# Shaping a minibinder against putidaredoxin

The starting design was a helical minibinder of 72 residues, and modeling could not place it reliably on its target, the bacterial electron carrier putidaredoxin. All structures and binding effects described here were computed, and none has been tested by experiment.

Target sequence: MSKVVYVSHDGTRRELDVADGVSLMQAAVSNGIYDIVGDCGGSASCATCHVYVNEAFTDKVPAANEREIGMLECVTAELKPNSRLCCQIIMTPELDGIVVDVPDRQW

Starting binder sequence: GYVEYQFVKGVEYILKNFRLSKKKRREIRRHAGYALEMLRKARKLKDKEFALEAKIGIARQFFRQAERIINN

Structure prediction before any mutation:
Amino acid sequence: MSKVVYVSHDGTRRELDVADGVSLMQAAVSNGIYDIVGDCGGSASCATCHVYVNEAFTDKVPAANEREIGMLECVTAELKPNSRLCCQIIMTPELDGIVVDVPDRQW
Amino acid sequence: GYVEYQFVKGVEYILKNFRLSKKKRREIRRHAGYALEMLRKARKLKDKEFALEAKIGIARQFFRQAERIINN
Repeated sequence: MSKVVYVSHDGTRRELDVADGVSLMQAAVSNGIYDIVGDCGGSASCATCHVYVNEAFTDKVPAANEREIGMLECVTAELKPNSRLCCQIIMTPELDGIVVDVPDRQW
Repeated sequence: GYVEYQFVKGVEYILKNFRLSKKKRREIRRHAGYALEMLRKARKLKDKEFALEAKIGIARQFFRQAERIINN
């Protein structure tokens, strides 16, 4: 298992232990981090799991594919270079300690 | 579009047919407004098949969140 830290808009930090192969969206939803709404099952067909990946990890997270890039255009919060849909970030040991900031609005 | 129309009908159904506190009604309306913004952005996507899929996904996410609001 590896650690992920979710930083809510108000600065509240939640740390979870996440099994390899579990998306950061699935982990958040399963552990009651309601700032992340994503219920799309990881298909990248909704824009409600928008997060900002800490710059220390942007090179370790696989690049967004065309579908994710398109859905990121639909988010209601500010789109930043480190914006991702966390349903597309799958936990691996290389991502241990990854920090994601949750935007000021999910919708 | 058809998805946007069905989305609005679903929101109206919830607000008409559930006994909701004033706080819950405001919360559902606020979330619906944001979801409509996302639907409008998805309508502008170049790939029409992807745009439709995106709109359906956005609508589904809203109604799952509305269910949570109703039941809490």

Each step mutated the current lead, the best binder so far, and was compared with it.

## The faces of helices 2 and 3

Step 1 introduced A35W+A42E+F50K, and the target was predicted to find the binder a looser partner. Two alanines in helix 2 became larger residues, and an aromatic ring in helix 3 became a charged chain. Neither design had a dependable pose, so contacts could not explain the loss. The starting design remained the lead.

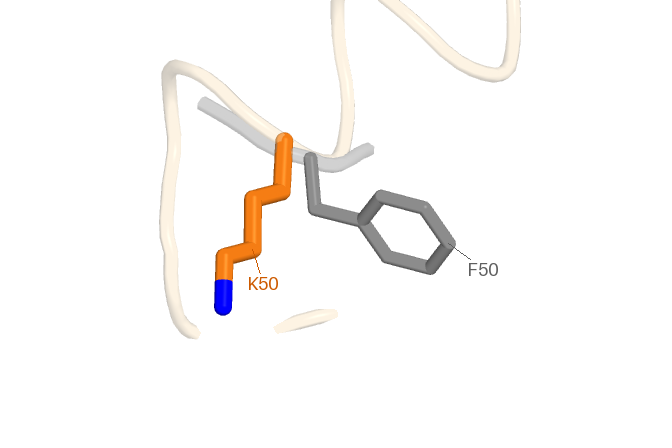
The F50K site, with the old side chain gray and the new one orange; target residues, blue in close-ups, are too distant to appear here. Throughout, dashed lines are the polar contacts of just the one model drawn; a bond that most other predictions lack is treated as absent in the text.

Judged against that lead, the M38A+A54I+E67R variant of step 2 had a looser predicted hold. It shortened a hydrophobic side chain in helix 2, enlarged one in helix 3 and reversed a charge farther along. Its placement was again uncertain, leaving the cause unknown, and it was dropped.

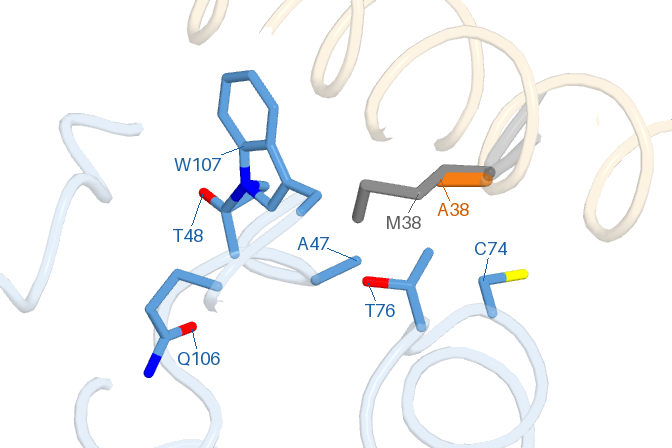
M38A, with target residues including A47, T76 and W107.

In step 3, the computed effect of Y34S+A35G+Q61E on binding was favorable. The binder now took a definite position. In helix 2, S34 rested against target W107 and G35 grazed it. In helix 3, E61 lay against target V37, G38, T48 and W107, and hydrogen bonded to the backbone of G38. The smaller residues may have made room for the tryptophan while the carboxylate supplied an anchor, but no mutation could be credited alone. All three were carried forward.

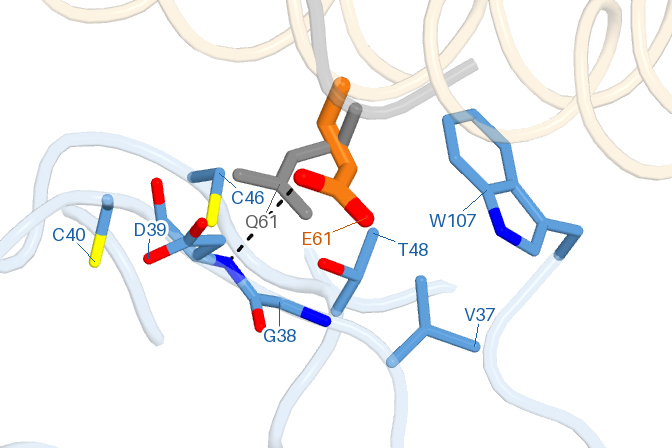
Q61E, with target residues including V37, G38, T48 and W107.

When E27L was engineered into helix 2 in step 4, the binder became a tighter predicted partner. Neither side chain kept steady contact with the target, although binder S34 gained a hydrogen bond to the backbone of target W107. Leucine favors helices and may have helped indirectly by steadying this one. E27L was kept.

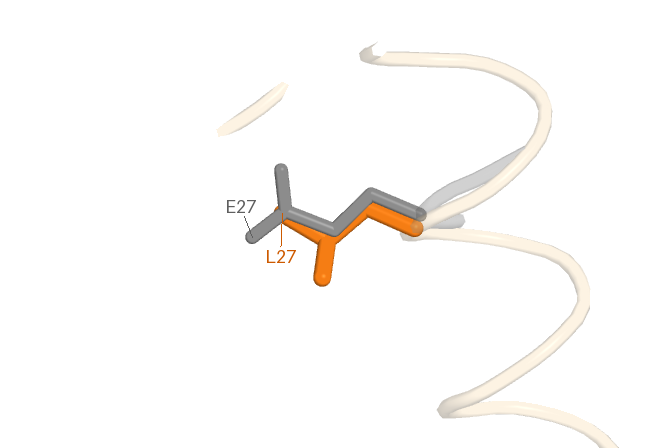
E27L, with no target residue near enough to be drawn.

## Along the target's loops and helix

Compared with the current lead, the G57F variant of step 5 was predicted to hold more loosely. The glycine, in helix 3, had only brushed target S45, whereas phenylalanine pressed against it. A large ring was probably a poor match for this small polar residue, despite the added contact. The mutation was discarded.

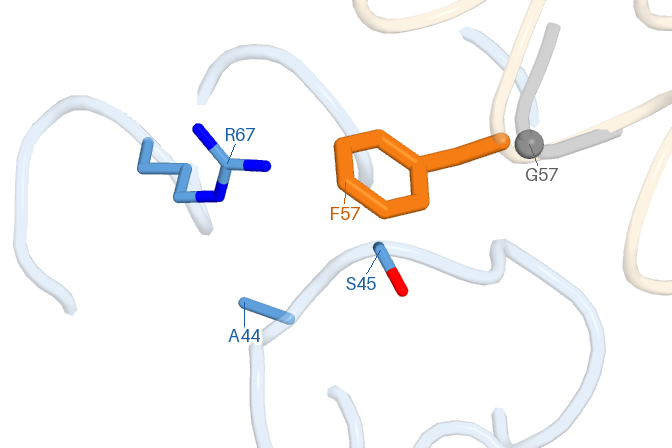
G57F, with target A44, S45 and R67.

The predicted effect of M38L+A42P+F50M in step 6 was severely detrimental. Binder M38 had rested on target A47, T76 and W107, binder A42 had skimmed target C74, and binder F50 had covered target R67, G70 and M71. The variant could no longer be placed reliably and was rejected. Proline may have disrupted helix 2, since it lacks the amide hydrogen a helix needs, but two hydrophobic contacts were altered at the same time.

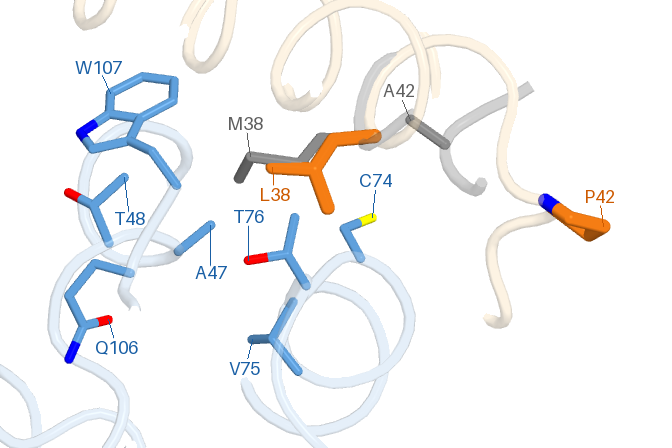
M38L+A42P, with target residues including A47, C74, T76 and W107.

With L45I+F62R+Q65G in step 7, the binder was modeled as a far looser partner. Its loop residue L45 had met target G70, while F62 and Q65 in helix 3 had met target W107 and V37, respectively. No trustworthy pose remained. Trading an aromatic ring for a charge and making the helix more flexible were both plausible causes, and the lead was unchanged.

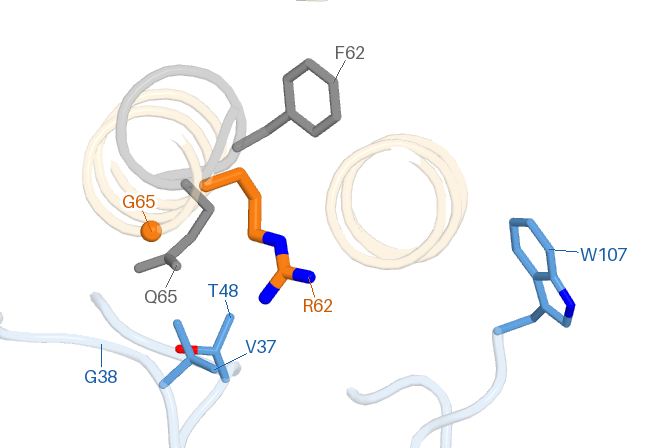
F62R+Q65G, with target V37, G38, T48 and W107.

Judged against the current lead, the G57Y variant of step 8 had a weaker computed grip. Tyrosine leaned on target S45, which glycine had hardly reached, and binder M38 lost its contact with target A47. Adding a hydroxyl did not rescue the ring, suggesting that aromatic bulk was the difficulty. Glycine stayed.

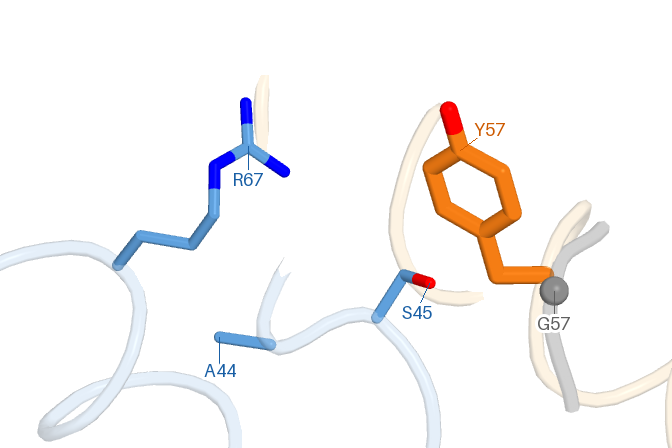
G57Y, with target A44, S45 and R67.

In step 9, the modeled effect of K41E, in helix 2, was detrimental. Both side chains touched target C74, but only lysine hydrogen bonded to the backbone of target V75. Binder F50 also lost contact with target G70. Lysine can donate a hydrogen bond to a backbone carbonyl and a carboxylate cannot, which may account for part of the loss. K41 was retained.

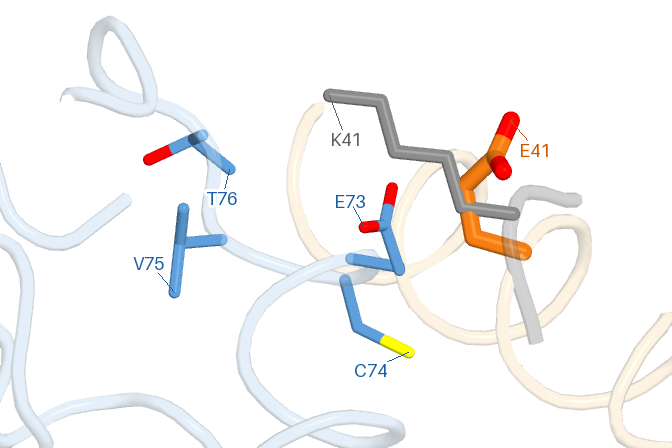
K41E, with target E73, C74, V75 and T76.

## Helix 3 and the target's terminal tryptophan

Step 10 introduced Q65H, and the target was predicted to find the binder a tighter partner. Glutamine had lain against target V37, whereas histidine lay against target W107. Its flat imidazole ring may have suited the tryptophan's indole better than a flexible chain could. This variant became the current lead.

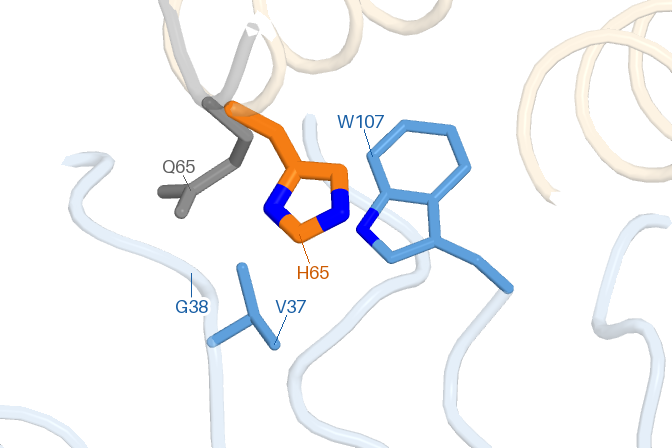
Q65H, with target V37, G38 and W107.

Against this lead, the predicted hold of the F62Y variant in step 11 was neither firmer nor looser. Both rings contacted target W107, so the extra hydroxyl apparently added little and cost little. Phenylalanine was left in place.

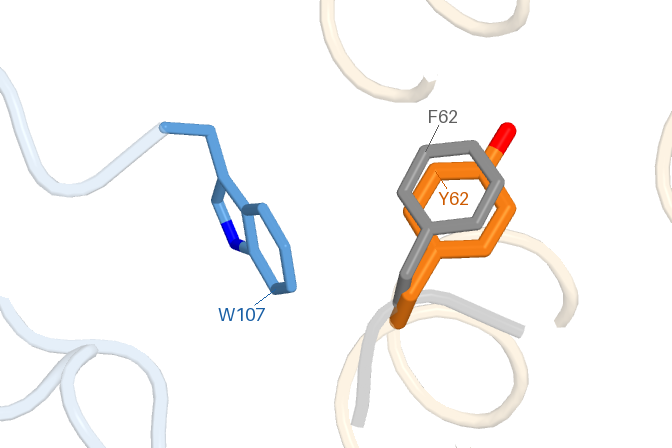
F62Y, with target W107.

The computed effect of I58V in step 12 was detrimental. Isoleucine had sat against target M71, but valine, one carbon shorter, only grazed target S45 and W107. A salt bridge appeared between binder R68 and target D39, yet it seemingly did not make up for the lost hydrophobic contact. The lead kept I58.

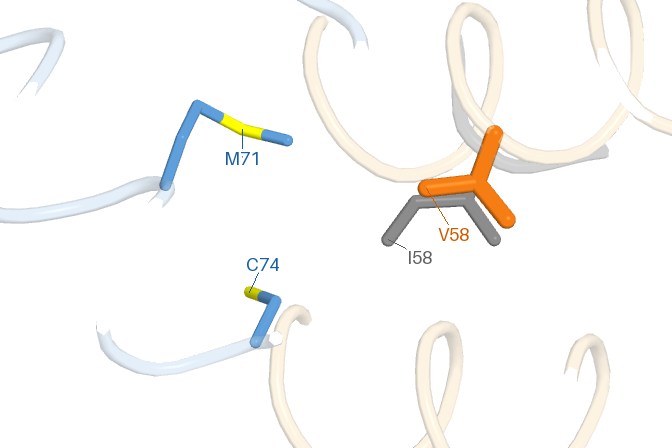
I58V, with target M71 and C74.

When H65R was engineered into the binder in step 13, it became a much looser predicted partner. Histidine's contact with target W107 gave way to an arginine contact with target V37. Both glutamine and arginine had thus met the valine and fared worse than histidine, supporting the inference that a compact ring beside the tryptophan was useful. H65 remained.

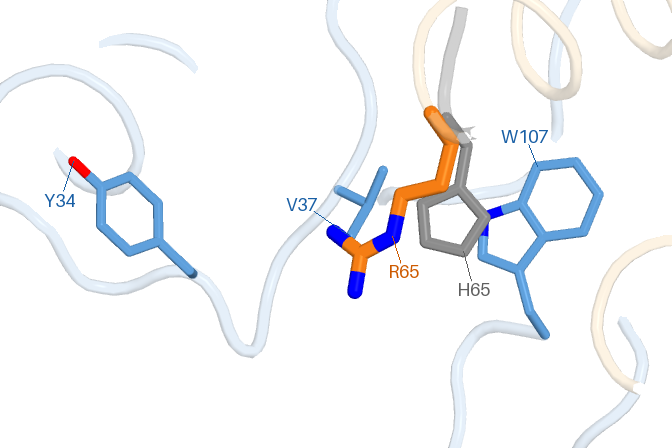
H65R, with target Y34, V37 and W107.

Relative to the current lead, the E53K+E61F+F62I variant of step 14 had a far weaker modeled hold. Binder E53 had formed a salt bridge with target R67. Binder E61 had hydrogen bonded to the backbone of target D39 and touched target C46 and W107, and binder F62 had also met that tryptophan. The mutations reversed a charge, removed a hydrogen bond acceptor and replaced a ring, any of which might explain why the binder lost its defined position. None was kept.

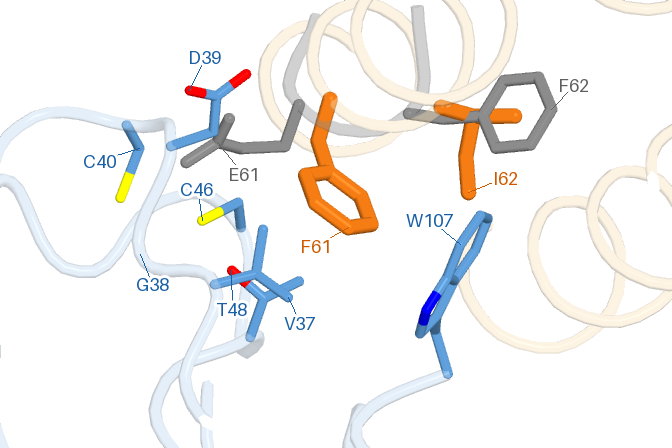
E61F+F62I, with target residues including D39, C46 and W107.

## Helix 2 and the loop before it

In step 15, the predicted effect of L20I+R29L+H31D was favorable. Binder positions 20, in the loop, and 29, in helix 2, had no lasting target contact before or after. Aspartate at 31 touched target W107, as histidine had. Binder S34 gained a hydrogen bond to target R105, but binder M38 lost its contacts with target A47 and T76, and binder K41 lost its bond to target V75. These mixed changes did not clearly explain the gain, and the mutations were carried forward together.

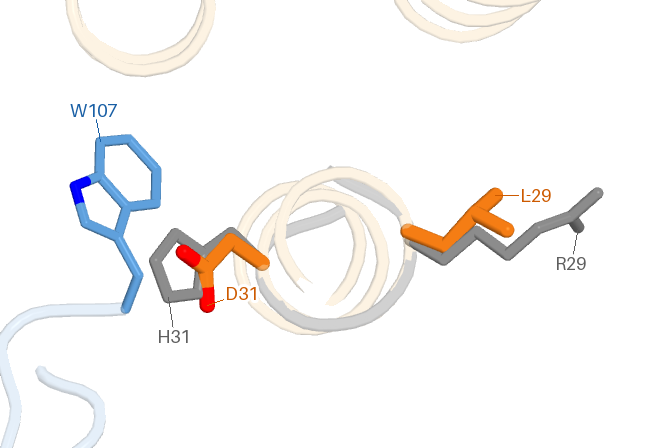
H31D+R29L, with target W107.

## Helix 3 near target S45

With G57N in step 16, the binder was predicted to be a tighter partner. Glycine had made only glancing contact with target S45 and C46, while asparagine hydrogen bonded to S45. A modest polar side chain seemed to suit this serine where the aromatic rings had not. Elsewhere, binder E53 exchanged its salt bridge with target R67 for a hydrogen bond to target S43. Binder R30 met target R105, binder M38 regained target A47, and binder E61 left target T48. G57N joined the lead.

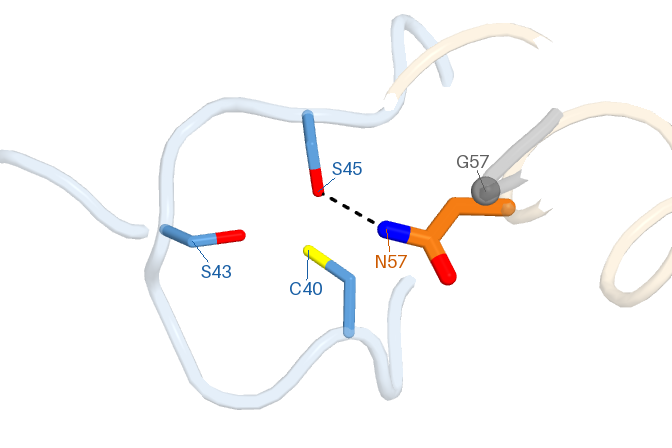
G57N, with target C40, S43 and S45.

Judged against the current lead, the F50Q variant of step 17 had a looser computed hold. Phenylalanine had spanned target A44, S45, R67 and M71, whereas glutamine touched only R67 and hydrogen bonded to its backbone. Binder E53 recovered its salt bridge, but binder R30 and A54 lost contact with target R105 and S45, respectively. The polar gains apparently could not replace the ring's broad coverage, and F50 was retained.

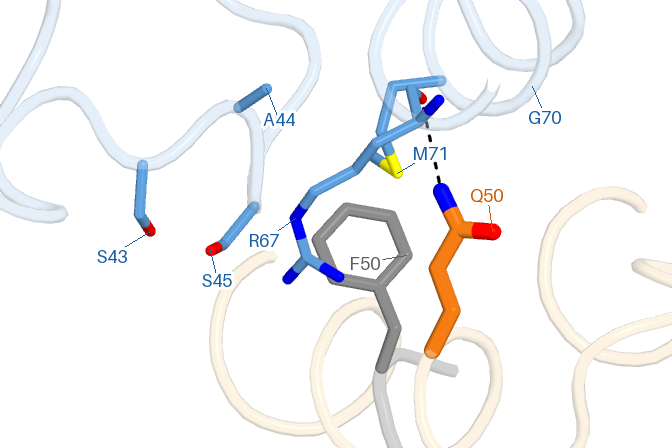
F50Q, with target residues including A44, S45, R67 and M71.

## The assembled interface

The best design was the lead from step 16, carrying L20I+E27L+R29L+H31D+Y34S+A35G+G57N+Q61E+Q65H. It had a confidently modeled interface and was predicted to bind far better than the starting design.

Final binder sequence: GYVEYQFVKGVEYILKNFRISKKKRRLILRDAGSGLEMLRKARKLKDKEFALEAKINIAREFFRHAERIINN

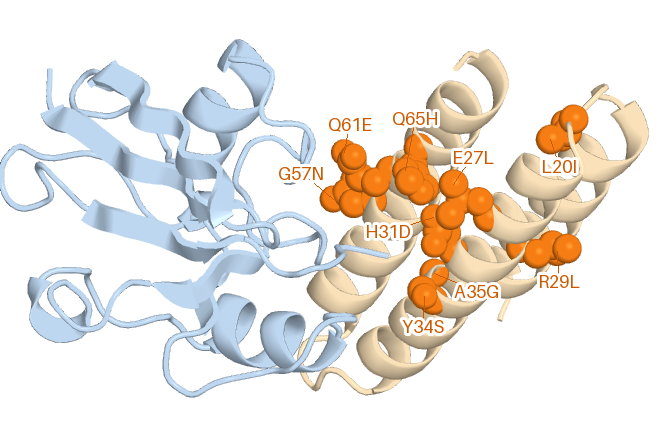
The whole final complex, with the target pale blue, the binder pale orange and the side chains that differ from the start as orange spheres.

The predictions favored a binder that surrounded target W107, using D31, S34 and M38 from helix 2 and E61, F62 and H65 from helix 3. Histidine was preferred at binder position 65, and either phenylalanine or tyrosine served at 62. Small residues at 34 and 35 were favored as a group with glutamate at 61, which bonded to the target's backbone.

Near target M71, the models preferred substantial hydrophobic side chains, phenylalanine at binder position 50 and isoleucine at 58, although the latter was not among the final contacts. They also favored asparagine at 57 facing target S45, and lysine over glutamate at 41 beside target C74. Salt bridges from binder D47 and R64 reached target R67 and D39, respectively, though neither binder residue was varied.

The predictions argued against aromatic bulk at binder position 57, a shorter chain at 58, glutamine at 50 and especially arginine at 65. Combinations that put proline into helix 2 or stripped the ring from position 62 also carried large predicted costs.